Designing a minibinder against a lactose/cellobiose-specific IIA subunit

Let us begin with a phenylalanine on the side of a helix, with an isoleucine and small serines nearby and charged residues farther along. It belongs to our target, the lactose/cellobiose-specific IIA subunit of a phosphotransferase system (PTS) from Coriobacteriaceae.

The target sequence: MEMMTMSSDVQMDETQIACFSIISYVGEAKSCYMEALRAARKGEFDQARTLVEQGSAHFAEGHQAHGTLITREAATGDVPTSLLLMHAEAQLMDAESCKTYTVEFIELHEELTALRKGMAAA

The starting binder, 89 residues long: NNSEKEAAAGAGAELDTMSIVMRYFLSQAKKELAAPDDPDSPEAIARKELFKGIARVLLRIAERMIRLNPLPEEDIRGVEEGLREFIAQ

Modelled complex:
């Protein structure tokens, strides 16, 4: 009997929707940051910055979705633990770290490029 | 070296967490949208738009996963096609 798609409720609850929203938005943010790193490795710093900005906008959407979940937990205490929730939390933290390091590496590559240009001019 | 990444994915391509989450989303969204009481209500329209919005983001992720660092392509390609069909409905 294949009853797994017929679990206890036909509608996705708000916790599931929040989790999928977090995962989707921060997953896209992370993808943007990874592409920004590749652009920075090629010296394409304007493109790298554009990709970080696009990723940051997606991250903000994920963070907002996470905020709705925190608000509901604070109001009701009724946010059940699940693997989907734990995955969403892990993906949020991962995307935040990815952004931090991507920004640092872009700045490093820019500085190194400028330093080499100054050495060639000398 | 990618030993840790291989260990995280070590149960095989079917257990890639992102593709599992995408399939779970599609299963739940399709189940809900197959049984609407009033598909023209503002609430039903808003939920359908919300689910399509999530699906569009997931589709972009799936396309990138295939392009940048593809896992077993059959699994993620199936999910990509499912997301496209869902958005078109």

The binder meets this surface with its first two helices. In each trial we mutate the best design so far, which we call the reference, and compare the variant with it. All structures and binding outcomes here are computed, not measured.

1. With L58F, the binder is predicted to be far tighter than the starting design. Leu58, on the binder's second helix, rests against target Ser24. Phenylalanine keeps that contact and also reaches Ile23, so the larger ring probably fills space that leucine leaves open. Elsewhere, binder Leu50, Arg64 and Leu68 pick up contacts with target Ile17, Cys32 and Glu35, respectively. This variant becomes the reference.

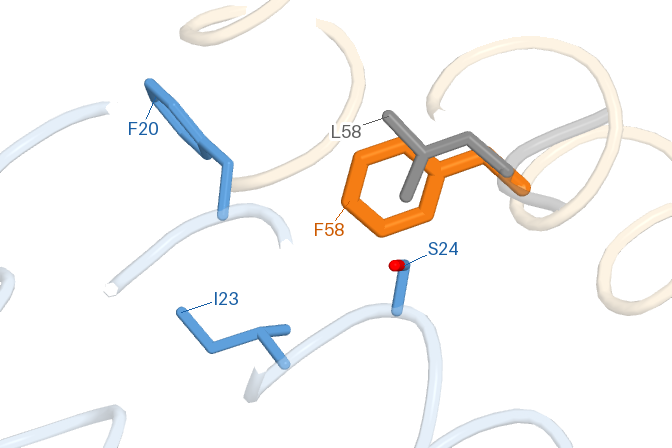
L58F beside target Phe20, Ile23 and Ser24, with the old side chain in gray, the new one in orange and target residues in blue. Throughout, dashed lines are the polar contacts of just the one model drawn; some don't hold up in repeat predictions, and the text doesn't count them.

2. The predicted outcome of M18Y with I61R is a large loss of binding. On the first helix, Tyr18 touches target Ile23 as methionine does and adds a hydrogen bond to its backbone. On the second, Ile61 lies across target Ser24, Gly27 and Glu28, whereas Arg61 packs only against Gly27 and hydrogen-bonds to its backbone and to Ser31. Binder Arg64 loses its own bond to that serine. The new hydrogen bonds may not repay the disturbed packing, but we cannot separate the mutations. Neither is kept.

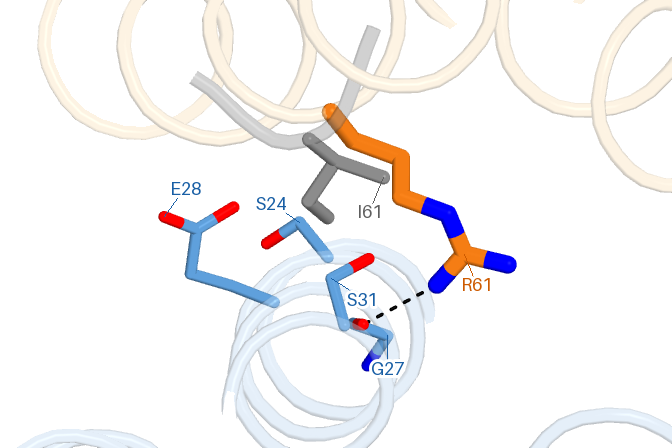
I61R with target Ser24, Gly27, Glu28 and Ser31.

3. If V57A and R64M are introduced, binding is expected to weaken. Both sit on the second helix. Ala57 still touches target Ser24 and Tyr25 but falls short of Glu28. Met64 stays against target Ser31, giving up arginine's hydrogen bond there, its contact with Cys32 and its salt bridge to Glu35. Either the shorter reach or the missing charge could be responsible, and the reference stands.

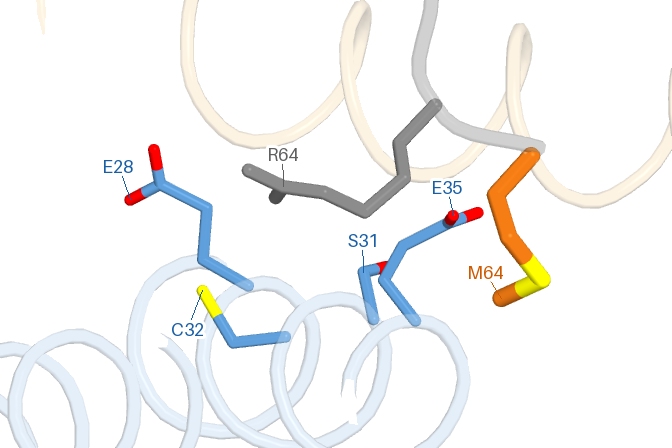
R64M with target Glu28, Ser31, Cys32 and Glu35.

4. The modelled interaction of the R64E variant loses strength against the reference. This time binder position 64 changes alone. Where arginine pairs with target Glu35, glutamate sets a negative charge beside it, and binder Leu68 loses contact with target Met34 and Glu35. A new salt bridge from Glu64 to target Arg38 apparently cannot compensate. The spot seems to suit a positive side chain, and Arg64 stays.

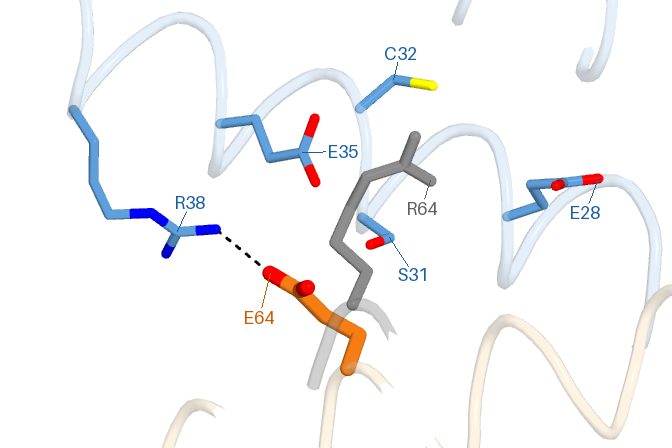
R64E with target Ser31, Cys32, Glu35 and Arg38.

5. Here is the call for F25M: predicted binding is sharply down. Phe25, on the binder's first helix, lies against target Met12 and Phe20. With methionine, the binder cannot be placed reliably on the target, so we have no new contacts to read. A flexible chain is plausibly a poor substitute for a broad, rigid ring on this nonpolar patch. We keep Phe25.

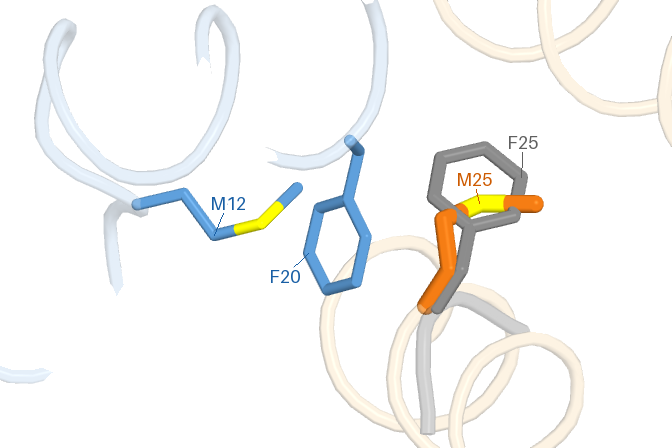
F25M with target Met12 and Phe20.

6. With R47Y and I54M, the binder is predicted to be far looser than the reference. On the reference's second helix, Arg47 hydrogen-bonds to the backbone of target Met12, while Ile54 only grazes target Ile17, Phe20, Ser21 and Ser24. The variant yields no trustworthy bound arrangement. Losing the backbone bond or crowding the helix could each explain this, and both mutations are dropped.

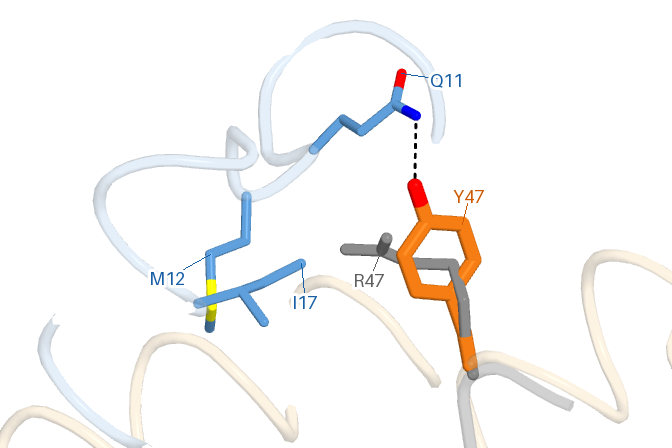
R47Y with target Gln11, Met12 and Ile17.

7. The computed outcome of F51M, F58V and R67Y together is a large loss of binding. In the reference, Phe51 covers target Met12 and Ile17, Phe58 covers Ile23 and Ser24, and Arg67 forms a salt bridge with target Glu35. The mutations strip those rings and that charge from the second helix, and the variant's placement becomes too uncertain to say which loss matters. The reference is unchanged.

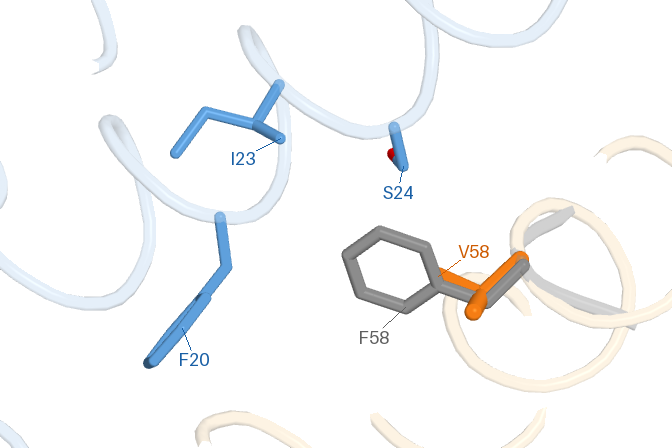
F58V near target Phe20, Ile23 and Ser24, with the variant laid onto the earlier design's pose.

8. If R67W goes into the binder, binding is expected to weaken greatly. Tryptophan, late in the second helix, still touches target Glu35 but cannot reproduce arginine's salt bridge. Its neighbors suffer too: binder Arg64 loses packing against target Cys32 and Glu35, and Leu68 leaves target Met34. A bulky neutral ring seems ill suited to this acidic spot, so Arg67 remains.

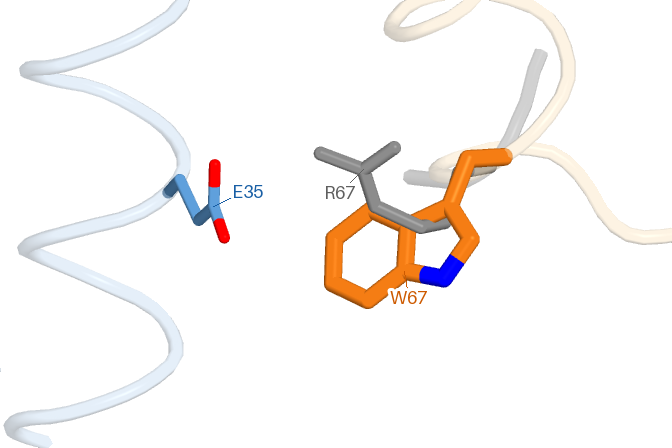
R67W with target Glu35.

9. The modelled interaction of the V57R variant gains strength over the reference. Valine, midway along the second helix, touches target Ser24, Tyr25 and Glu28. Arginine still lies against Ser24 and Tyr25 and now hydrogen-bonds to both, while binder Phe58 gains contact with target Phe20. The likely benefit is a long side chain that packs with its stem and offers its polar tip to the hydroxyl groups. We carry V57R forward.

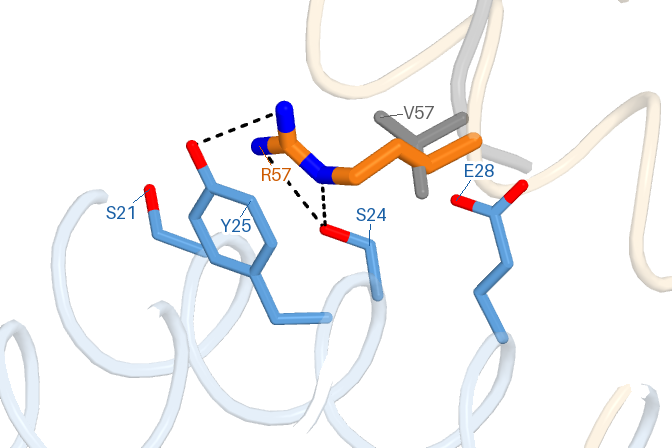
V57R with target Ser21, Ser24, Tyr25 and Glu28.

10. Here is the call for G12A, I61F and N69F: predicted binding is up. Phe61 keeps isoleucine's contact with target Gly27 and trades Ser24 and Glu28 for Ser31. Glycine has no side chain, which may leave room for a flat ring. In the loop after the second helix, Phe69 reaches target Met34, where asparagine has no lasting contact. Position 12, on the first helix, makes no steady contact either way. Binder Glu14 also gains a salt bridge to target Lys30, though it approaches the like charge of Asp94. No single mutation can take the credit, and all three enter the reference.

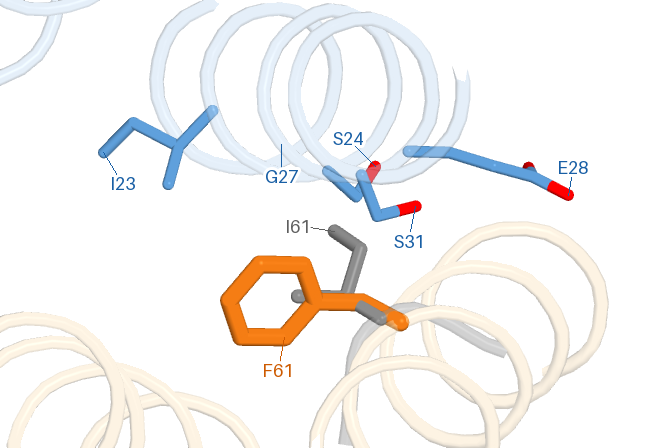
I61F with target Ser24, Gly27, Glu28 and Ser31.

11. With V21N and Y24M, the binder is predicted to be on par with the reference. Both lie on the first helix. Asn21 keeps valine's contact with target Ile23, loses Phe20 and adds a hydrogen bond to His87. Met24 stays on target Phe20 but lacks tyrosine's bond to Gln16 and its contact with Leu84. Gains and losses may cancel, and we do not adopt the pair.

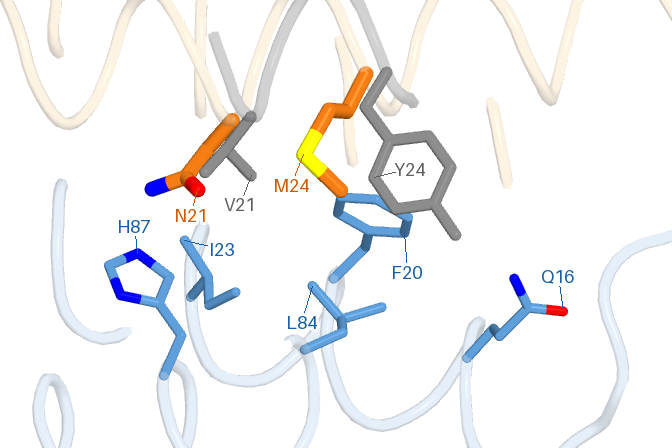
V21N and Y24M with target Gln16, Phe20, Ile23, Leu84 and His87.

12. The predicted outcome of E4D with F61Y is no real change in binding. Early in the first helix, Asp4 forms a salt bridge with target Arg41, where glutamate has no steady partner. Tyr61 sits on target Gly27 and Ser31 just as phenylalanine does. This suggests that either ring fits and that the outlying salt bridge adds little. The reference stays as it is.

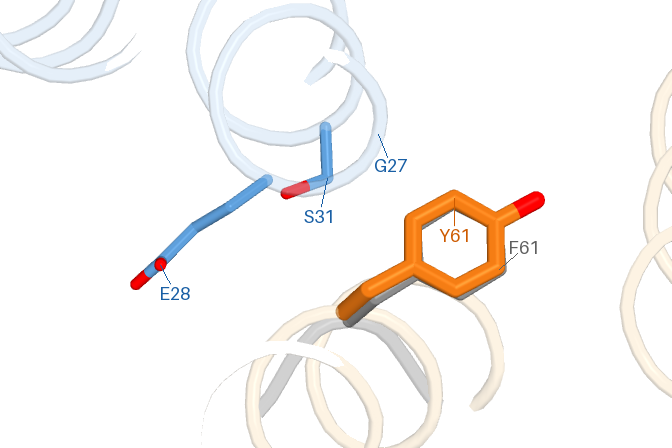
F61Y with target Gly27, Glu28 and Ser31.

13. If L50N, I54S and R60V are introduced, binding is expected to fall steeply. All are on the second helix. Asn50 still meets target Ile17, but now with a polar side chain. Ile54 packs against target Phe20 and Ser21, which serine merely brushes. Val60 touches target Glu28 without arginine's salt bridge. Binder Phe25 also loses target Met12. Polar residues facing a nonpolar patch are a plausible cause, though none is tested alone, and the set is discarded.

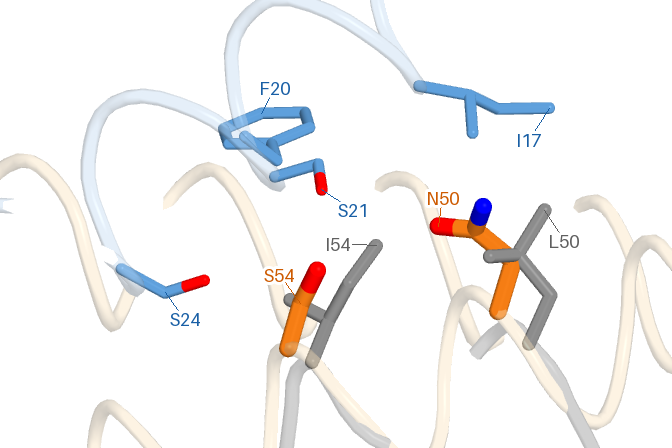
I54S and L50N with target Ile17, Phe20, Ser21 and Ser24.

14. The modelled interaction of the variant carrying K31W, R47G and F58L is far weaker than that of the reference. On the first helix, Trp31 touches target Met3 where lysine touches Val10. Gly47 gives up arginine's bond to the target's Met12 backbone and its salt bridge to target Glu14, and binder Glu32 loses its hold on target Gln11 and Met12. Leu58 no longer reaches target Ile23, reversing the first trial. That reversal probably contributes, perhaps alongside the lost backbone bonds. None is retained.

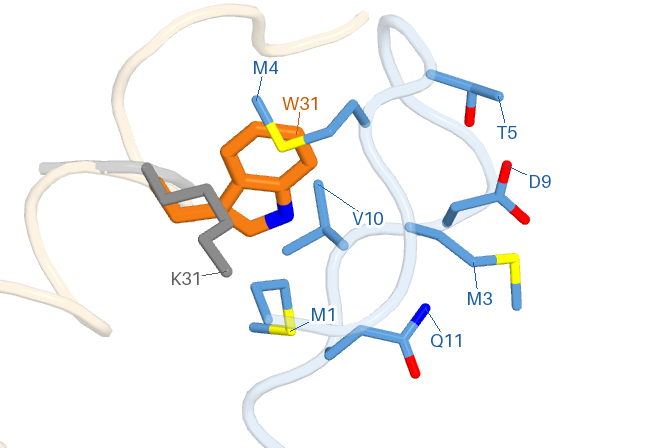
K31W with target Met3, Val10 and Gln11 and their neighbors.

15. Here is the call for Y24F with R60G: predicted binding is flat. Binder Phe24 keeps a ring against target Phe20 and Leu84 but loses the hydrogen bond to Gln16. Gly60 gives up the salt bridge to target Glu28, while binder Arg57 and the backbone of Phe61 pick up contacts with that glutamate. Both lost interactions look dispensable, possibly because neighbors compensate. We stay with the reference.

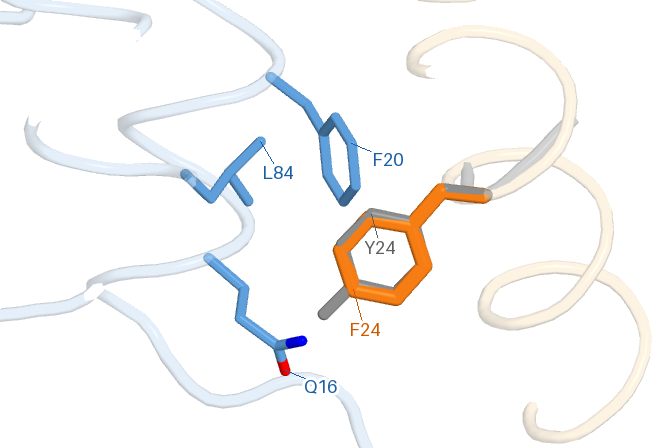
Y24F with target Gln16, Phe20 and Leu84.

16. With L33E and I76Y, the binder is predicted to be tighter than the reference. Position 33 is on the first helix and position 76 on the third, and neither makes steady contact with the target before or after. Binder Gln28 does gain a hydrogen bond to target Gln16. The effect may be indirect, but the contacts do not really explain it. Both mutations are carried forward.

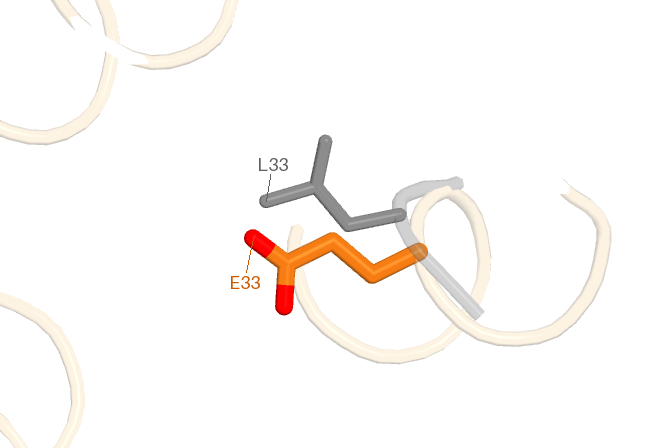
L33E, with no target residue close enough to be drawn.

17. The predicted outcome of F25L, F58Y and R60H is a large loss of binding. Leu25 removes the ring that lies on target Met12 and Phe20, Tyr58 adds a hydroxyl to the ring facing target Ile23 and Ser24, and His60 replaces the arginine paired with target Glu28. No dependable model of the complex emerges. The earlier F25M result makes position 25 a suspect, without clearing the others. The reference holds.

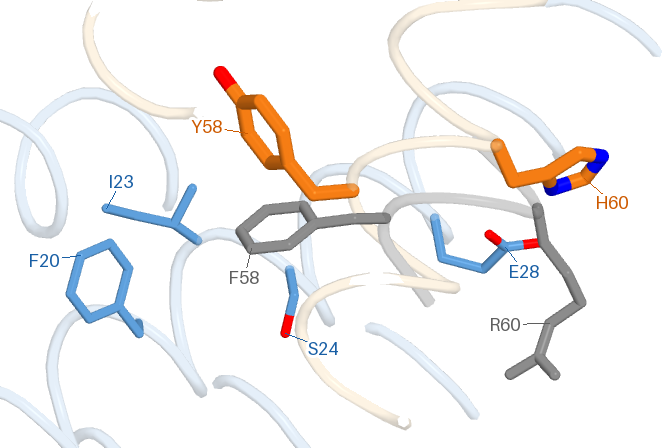
F58Y and R60H with target Phe20, Ile23, Ser24 and Glu28.

The best design overall is therefore the variant from trial 16, carrying G12A, L33E, V57R, L58F, I61F, N69F and I76Y. It is predicted to bind far better than the start, and its interface is modelled with confidence.

Its sequence: NNSEKEAAAGAAAELDTMSIVMRYFLSQAKKEEAAPDDPDSPEAIARKELFKGIARRFLRFAERMIRLFPLPEEDYRGVEEGLREFIAQ

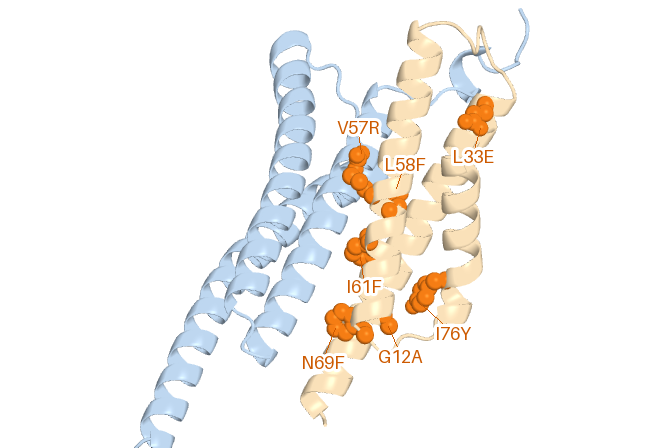
The whole final complex, with the target in pale blue, the binder in pale orange and side chains that differ from the start as orange spheres.

So what does this target want from a binder? Over its Met12, Ile17, Phe20 and Ile23, the predictions favor nonpolar cover. The clearest cases are phenylalanines at binder positions 25 and 58, each supported by a single mutation. Support for Leu50, Phe51 and Ile54 comes only from combined mutations, as it does for a ring at position 61 over target Gly27 and for Phe69 against target Met34.

Around the polar parts of the site, the predictions favor arginines: at binder position 57 for target Ser24 and Tyr25, at 64 and 67 for target Glu35, and probably at 47 for the target's Met12 backbone and Glu14. Binder positions 4, 21, 24 and 60 appear more forgiving. The predictions argue against replacing the rings at 25 and 58 with smaller side chains, against neutral or acidic residues facing target Glu35 and, less directly, against polar residues at 50 and 54. They also caution against judging a design by an added hydrogen bond or salt bridge without asking what packing is lost alongside it.